# Mutating a nanobody against thiamine diphosphokinase

The target was thiamine diphosphokinase from Sphingobacterium, or possibly one domain of it: MSSHHIVRENQEPALLIDVLDAIDEESLGQLLEWSPTLISSDASYDVLESLGIKVDILFLHDSVYDIDIQEHTRIFPVEQSYISSALQYLVENGHRAVNVITDHIPFELLLSYADNLDMVIISTTKRTVLVKSPYEKWKSQGEILRVVGSDQIHTSGLTLIGDNRYKTSAEGFFKIEFEEPTYLFIEEER

The starting nanobody, numbered sequentially along the chain, was: EVQLVESGGGVVQPGGSLRLSCAASGFTGDTPYSYWYRQAAGIERELIASIMGDVDTYYADSVKGRFTISRDNSENTMYLQMNSLRAEDTGLYYCVKLERKRVGPGKRLYQFHWGQGTLVTVSS

Predicted structure:
Amino acid sequence: MSSHHIVRENQEPALLIDVLDAIDEESLGQLLEWSPTLISSDASYDVLESLGIKVDILFLHDSVYDIDIQEHTRIFPVEQSYISSALQYLVENGHRAVNVITDHIPFELLLSYADNLDMVIISTTKRTVLVKSPYEKWKSQGEILRVVGSDQIHTSGLTLIGDNRYKTSAEGFFKIEFEEPTYLFIEEER
Amino acid sequence: EVQLVESGGGVVQPGGSLRLSCAASGFTGDTPYSYWYRQAAGIERELIASIMGDVDTYYADSVKGRFTISRDNSENTMYLQMNSLRAEDTGLYYCVKLERKRVGPGKRLYQFHWGQGTLVTVSS
């Protein structure tokens, strides 16, 4: 049985766009095929609209000029930060999972939602996953991953190469086990 | 020029009710989106209810079933009916409206306006 704590049996993850350039068009298209609830800010809205992508939730800063907002878009003010406003909306509206598109991962903020949301963060060069212990995944030999949040982990199928970075030692399943903290992030090259 | 003035706050026992009002004036555009926020001491403001147009309402889980947002048909006054109040509902309640106005050919401005807040204290 997989140790992956994310279960997607009944709900598509929401799609939270912070840095649209962090994802290529093909990968974005794949995420959109599942018709996720899409959240944007005023920073990415014009590009999404120009691509004909439906925006469900839009967070706006105090004043925004020269913007043509889609009729069905639900609009909210940004409070402290866009990402925190969006995550709170998702929890309050019963979402259990989110794909976050950004190159600037706010790990502490994301960890504060770990009990409520399963998270995958997609960045220009990395895919980062929120995990509980134990975490198991199948990979080819020689794949690189990095553990964020602890250096007190036990592994099998992985060789430490420094700075909390690991290399898969063979094709097959690796395993990461830890007692604390309750959640970690695992960064993988993409 | 734009003013949002909340009223109706006060001290109430747990289980009690309050009705907040937001009187609005000074808009040059329309206000298709209206919101109630609250802020308890030491934490960030939270959205608790919103209304888009006349029919599309949203409520935070913490108030769902207890609070009702509504508008006067004149569109100059917005209300929040708060029932079954709890100690956790104590805070400063803000009226917020999003103004949409035309600023040129095919150009619009979207601008949030915030009231100063009305204090609700729920204590036994």

All structures and effects described here came from computational prediction rather than measurement, and real binding may differ.

Step 1. The thing to know about Tyr58 to Met in the nanobody's CDR2, paired with Arg108 to Tyr in CDR3, is that it strengthened the predicted interaction. Tyr58 had rested against target Asn93, whereas Met58 lay against target Arg74, Phe76 and Tyr89, a partly aromatic patch that plausibly suited a flexible, nonpolar side chain. Position 108 lost its backbone hydrogen bond with target Asp66 and only grazed that loop. Neither mutation could be credited alone, and both were carried into the incumbent, the best design so far.

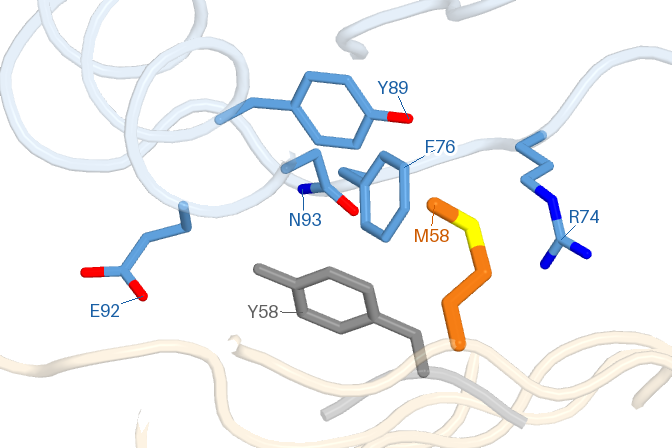
Tyr58 to Met, with the old side chain in gray, the new one in orange, and target Arg74, Phe76, Tyr89 and Asn93 in blue. Each close-up shows one of several predicted models, with close polar atoms joined by dashes; some don't hold up in repeat predictions, and the text doesn't count them.

Step 2. The Gln111 to Glu variant, set against the incumbent, was predicted to be a roughly equivalent binder. Both versions of this CDR3 residue only brushed target Asp62 and Ser63, which may be why the added negative charge mattered little. Binder Val103 picked up a contact with target Tyr65, but the incumbent stayed.

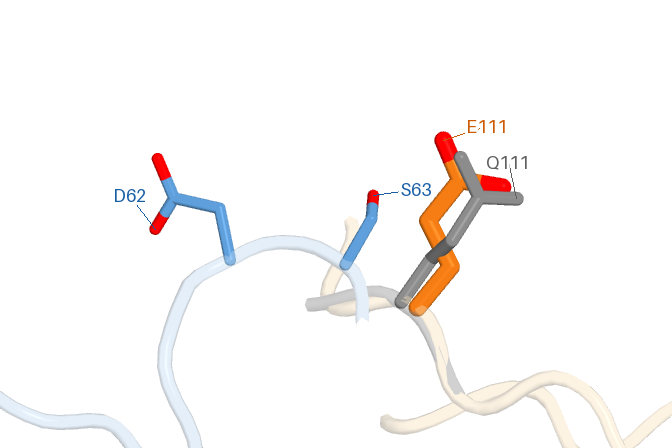
Gln111 to Glu beside target Asp62 and Ser63.

Step 3. For modelled binding, Tyr35 to Val in CDR1 with Leu109 to Ile in CDR3 was highly detrimental. Tyr35 had hydrogen-bonded to the backbone of target Ile75 and covered both that residue and Phe76. The short valine scarcely reached this strand, and binder Tyr33 also lost its bond to target Thr73. Ile109 sat closer against target Tyr65 than leucine had, so position 35 looked the likelier cause. Both mutations were dropped.

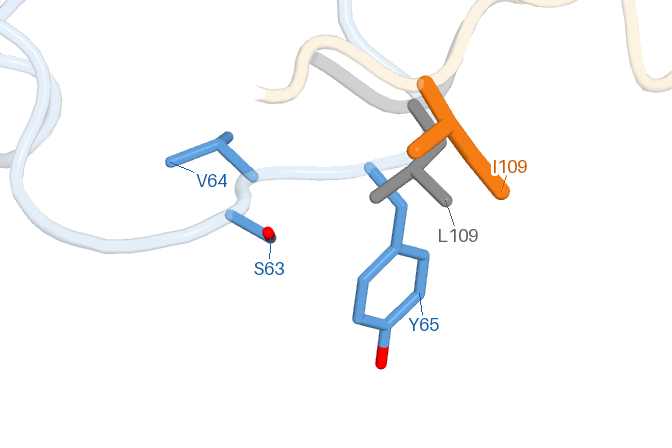
Leu109 to Ile with target Ser63, Val64 and Tyr65.

Step 4. Tyr33 to Trp in CDR1, together with Leu109 to Phe, left the predicted interaction about where it was. Trp33 gave up the hydrogen bond to the backbone of target Thr73, kept contact with Ile75 and added Arg74. Phe109 spread across target Ser63, Val64 and Tyr65, where leucine had made only glancing contact. Extra aromatic surface may have offset the lost bond, and the incumbent remained.

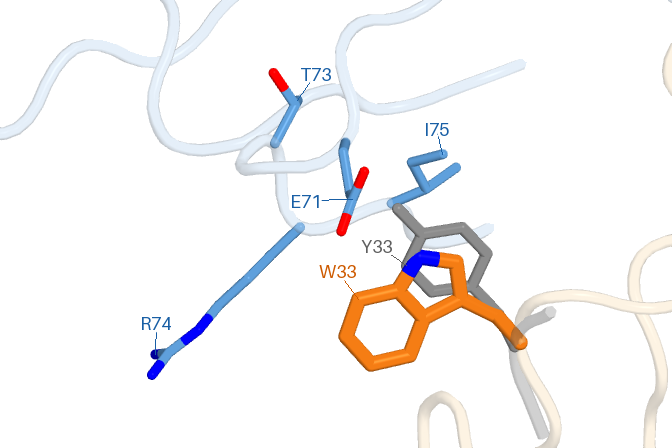
Tyr33 to Trp near target Glu71, Thr73, Arg74 and Ile75.

Step 5. The variant with Ser50 to Asp in CDR2 and Phe112 to Leu in CDR3 was predicted to be a far weaker binder than the incumbent. Asp50 formed a salt bridge with target Arg74 and met Phe76, both of which serine had only skimmed. However, the Phe112 ring had spanned target Leu60, Phe76 and Pro77, and leucine kept only Pro77, while adding a backbone hydrogen bond with Asp62. The new polar contacts apparently could not replace that hydrophobic packing, and the pair was discarded.

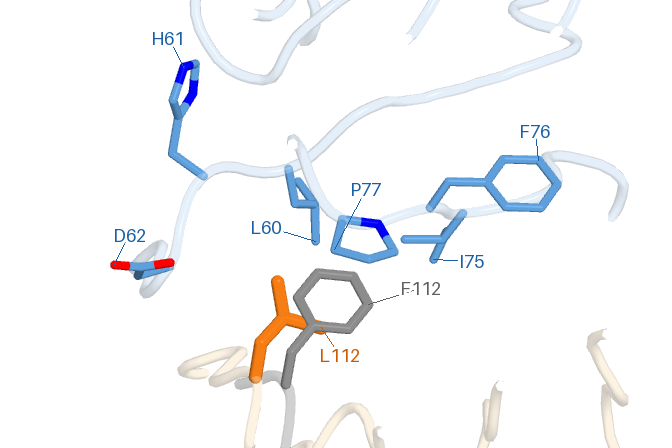
Phe112 to Leu among target Leu60, Asp62, Phe76 and Pro77.

Step 6. For predicted binding, Met58 to Glu with Phe112 to Lys was severely detrimental, and neither was kept. The variant could not be placed reliably on the target, so its contacts were unknown. Both original side chains had leaned on target Phe76 and its neighbours, and the cost of burying charges against that largely nonpolar surface was a plausible explanation.

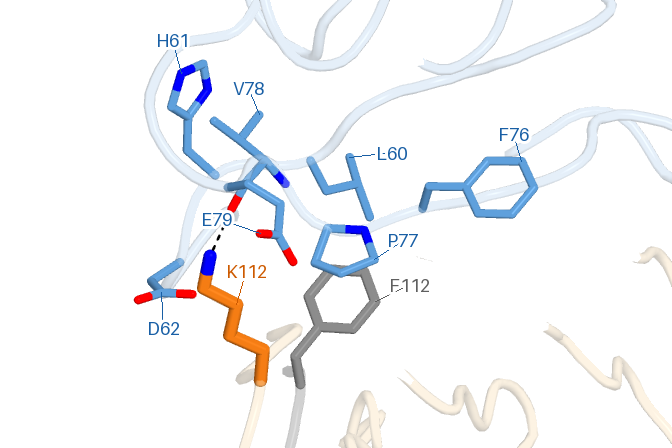
Phe112 to Lys with target Leu60, Asp62, Phe76, Pro77 and Glu79.

Step 7. The main point about Tyr110 to Val with Phe112 to His, both in CDR3, is that they greatly weakened the computed interaction. Tyr110 had lain against target Leu60, Ile67 and Ile69, while valine instead met Tyr65 and made a backbone hydrogen bond with Ser63. His112 hydrogen-bonded to target Asp62 and kept Pro77, but lost Leu60 and Phe76. Polar bonds again seemed a poor exchange for hydrophobic contact, though either mutation could have contributed. The incumbent held.

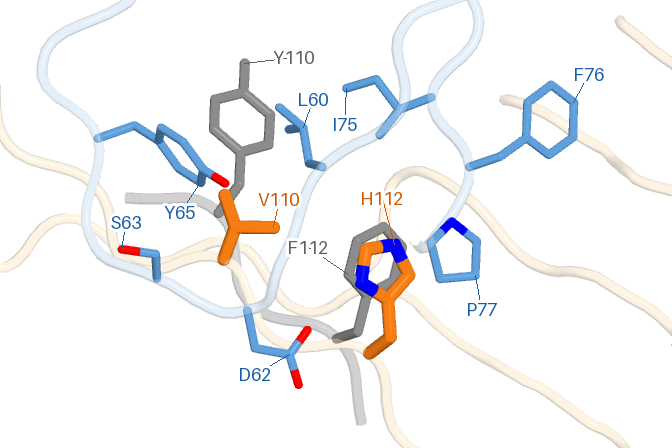
Tyr110 to Val and Phe112 to His with target Leu60, Asp62, Ser63, Tyr65, Phe76 and Pro77.

Step 8. The variant combining Asp56 to Gln in CDR2 with Tyr110 to Met was a stronger predicted binder, and it became the incumbent. Gln56 gave up a salt bridge with target Arg74. Met110 left target Leu60, Ile67 and Ile69 for Tyr65 and a backbone hydrogen bond with Ser63, much as valine had. Elsewhere, binder Asp61 gained a backbone bond with target Glu92 and contact with Asn93, and binder Val103 met target Val64. The benefit may have come from this wider resettling, and it could not be assigned to either mutation.

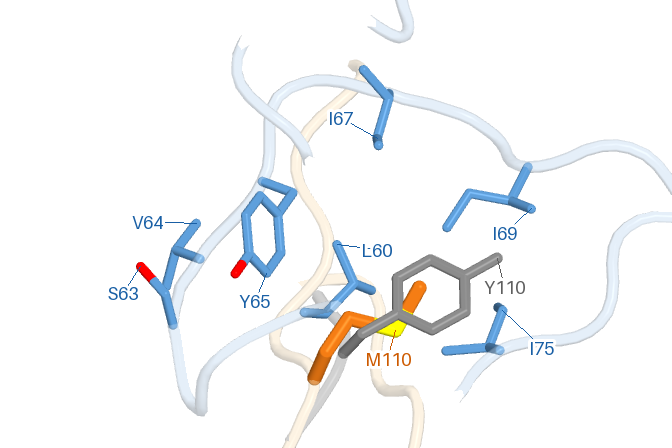
Tyr110 to Met among target Leu60, Ser63, Tyr65, Ile67 and Ile69.

Step 9. For expected binding, Lys107 to Tyr in CDR3 was detrimental and was not kept. Lysine had only skirted target Val64, Tyr65 and Asp66, whereas tyrosine pressed against Val64 and Asp66. The closer contact did not explain the decline, although removing a positive charge near the target's acidic Asp66 might have played a part.

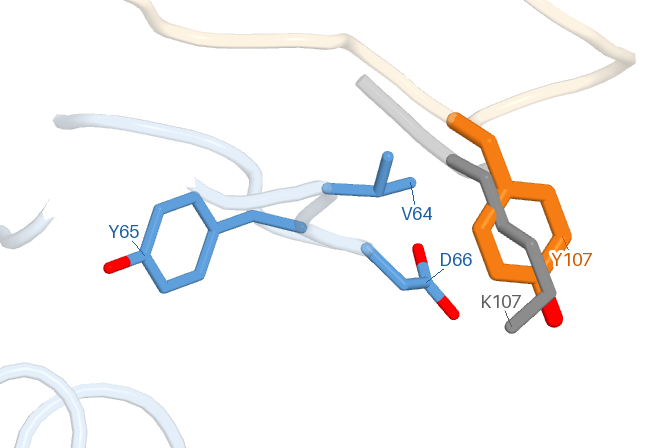
Lys107 to Tyr beside target Val64, Tyr65 and Asp66.

Step 10. The thing to know about Leu109 to Thr is that it weakened the modelled interaction. In this incumbent, leucine rested on target Val64, which the smaller, more polar threonine hardly reached. Binder Val103 also lost its hold on that valine, while binder Gln111 gained contact with target Asp62. Nonpolar cover for the target's Val64 therefore seemed useful, and leucine stayed.

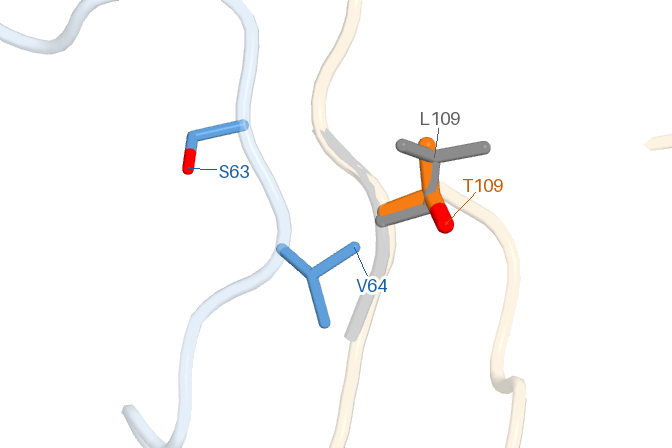
Leu109 to Thr next to target Ser63 and Val64.

Step 11. The variant carrying Tyr59 to Asn in CDR2 and Phe112 to Gly, set against the incumbent, was predicted to bind far more weakly. No dependable arrangement of the complex emerged. Tyr59 had only grazed target Asn93, whereas Phe112 had covered target Leu60, Phe76 and Pro77, so removing that side chain entirely was probably the greater loss. Neither mutation went forward.

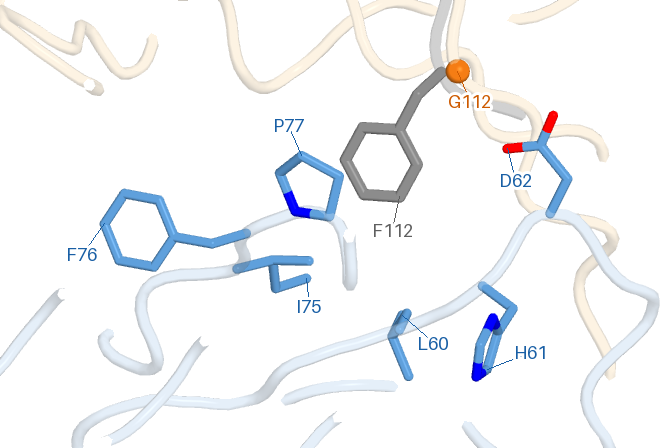
Phe112 to Gly, laid onto the earlier design's pose, with target Leu60, Asp62, Phe76 and Pro77.

Step 12. For computed binding, Tyr35 to Phe with Tyr108 to Met was detrimental. Met108 preserved the backbone hydrogen bond that Tyr108 had by then formed with target Tyr65. Phe35 still touched target Phe76 but, lacking a hydroxyl, lost the bond to Ile75, and its packing there went too. This suggested that the hydroxyl mattered, though the pair did not isolate it. A new salt bridge between binder Lys107 and target Asp66 was not enough to displace the incumbent.

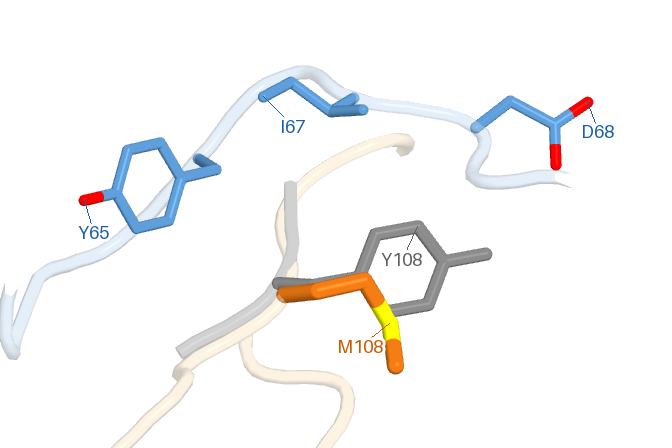
Tyr108 to Met near target Tyr65, Ile67 and Asp68.

Step 13. Tyr33 to Met, on its own, strengthened the predicted interaction and joined the incumbent. Tyrosine had hydrogen-bonded to the backbone of target Thr73 and touched Ile75. Methionine instead settled against target Arg74 and Phe76, and binder Met52 gained contact with target His72 and Arg74. A slimmer, flexible side chain may have let CDR1 and CDR2 fit more closely around this strand, outweighing the lost bond.

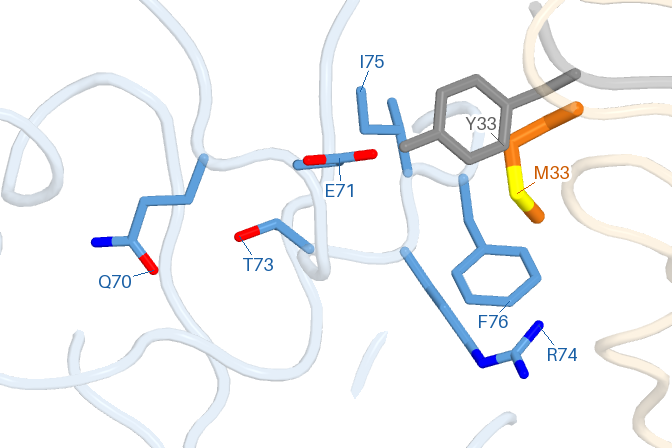
Tyr33 to Met with target Thr73, Arg74, Ile75 and Phe76.

Step 14. The variant with Met52 to Lys in CDR2 and Met110 to Tyr was a weaker predicted binder than the incumbent. Lys52 exchanged packing against target His72 and Arg74 for hydrogen bonds to the backbone of Glu71 and Thr73, and binder Met33 lost its new contacts. Tyr110 returned to target Ile67 and Ile69, but the binder's backbone bonds with target Ser63 and Tyr65 disappeared. Either disturbance could have been responsible, and both methionines stayed.

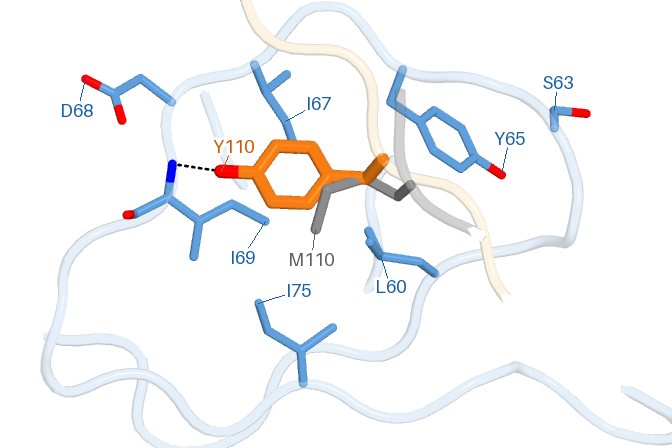
Met110 to Tyr among target Leu60, Ser63, Tyr65, Ile67 and Ile69.

Step 15. For modelled binding, Phe112 to Leu alone was highly detrimental. Phenylalanine had contacted target Leu60, Ile75, Phe76 and Pro77, with a backbone hydrogen bond to Asp62, while the leucine variant yielded no trustworthy bound structure. This step isolated the position and suggested that hydrophobicity was not enough without the reach and flat face of the ring. Phe112 was retained.

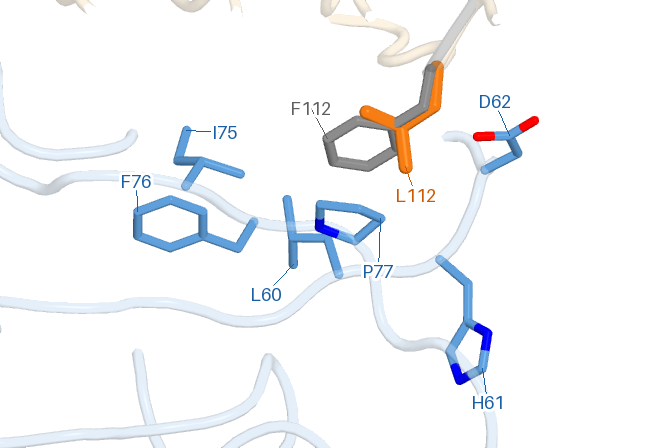
Phe112 to Leu, laid onto the earlier design's pose, with target Leu60, Ile75, Phe76 and Pro77.

Step 16. The thing to know about Leu109 to Tyr is that it sharply weakened the predicted interaction, so leucine remained. Tyrosine kept the contact with target Val64 and added Ser63, which left the drop unexplained. Size alone was a doubtful reason, because phenylalanine had been tolerated here in step 4, albeit with a second mutation and in an earlier incumbent.

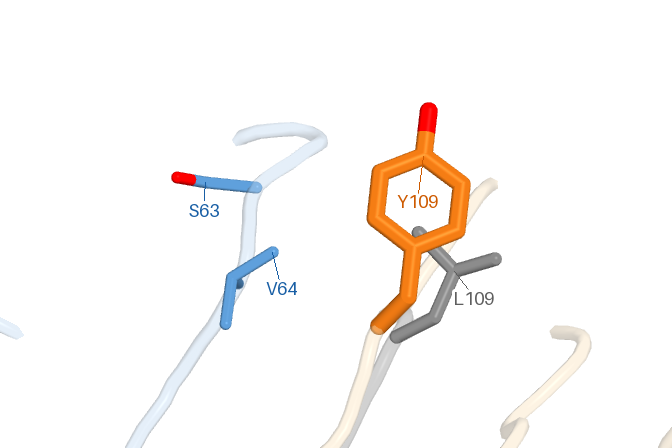
Leu109 to Tyr beside target Ser63 and Val64.

Step 17. The Met110 to Ser and Phe112 to Ile variant was expected to be a much weaker binder than the incumbent and was set aside. Its position on the target was too uncertain to read contacts from. Serine was probably too short to replace methionine against target Leu60 and Tyr65, and isoleucine lacked the ring. Given step 15, the change at 112 might have sufficed.

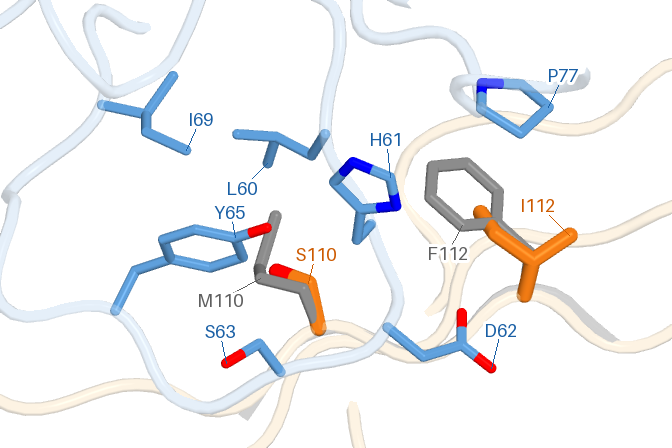
Met110 to Ser and Phe112 to Ile, laid onto the earlier design's pose, with target Leu60, Ser63, Tyr65 and Pro77.

Step 18. For predicted binding, Tyr35 to Asp with Val103 to Glu in CDR3 was strongly detrimental. Asp35 still touched target Phe76 but lost both the hydrogen bond and the packing with Ile75, and binder Met33 slipped off target Phe76. Glu103 made no stable contact where valine had brushed target Val64. A charge replacing the ring at 35 seemed the likelier problem, despite a new hydrogen bond from binder Ser50 to target Arg74. The incumbent stood.

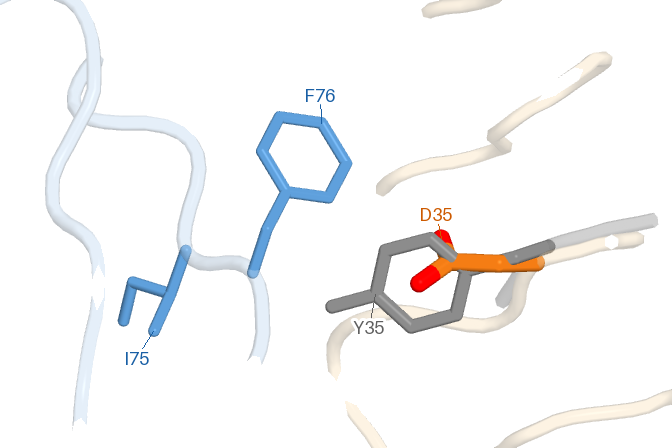
Tyr35 to Asp with target Ile75 and Phe76.

The best design overall was the incumbent from step 13, predicted to bind far better than the start. It carried Tyr33 to Met, Asp56 to Gln, Tyr58 to Met, Arg108 to Tyr and Tyr110 to Met.

Its sequence was: EVQLVESGGGVVQPGGSLRLSCAASGFTGDTPMSYWYRQAAGIERELIASIMGDVQTMYADSVKGRFTISRDNSENTMYLQMNSLRAEDTGLYYCVKLERKRVGPGKYLMQFHWGQGTLVTVSS

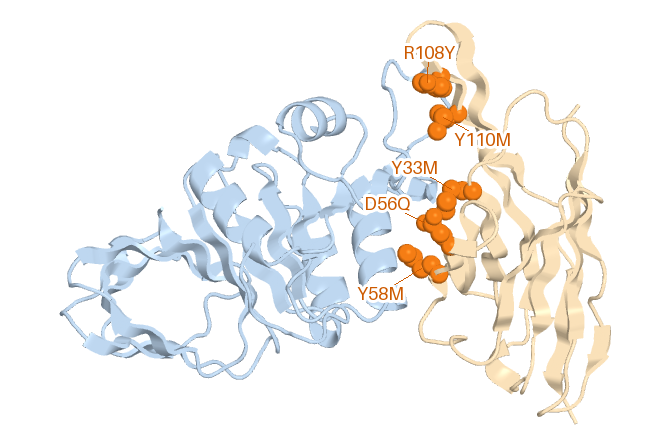
The whole final complex, with the target in pale blue, the binder in pale orange and the side chains that differ from the start as orange spheres.

The predictions favored a binder that covered the target's strand from Arg74 to Pro77, along with Leu60 and the stretch from Ser63 to Tyr65. The apparent anchors were a phenylalanine at binder position 112, spanning the hydrophobic patch, and a tyrosine at 35, offering both a ring and a hydroxyl for the backbone of target Ile75. Around them, flexible nonpolar side chains did well: methionine at 33 and, on the evidence of paired mutations, at 52, 58 and 110. Leucine at 109 suited target Val64, and lysine was preferred to tyrosine at 107, near target Asp66. Backbone hydrogen bonds from CDR3 and an untested salt bridge from framework Arg45 to target Glu79 added polar contacts.

The predictions argued against replacing binder Phe112, even with another hydrophobic residue such as leucine, against small or charged residues at 35, and against threonine or tyrosine at 109. Extra salt bridges and hydrogen bonds did not make up for lost packing at either aromatic anchor.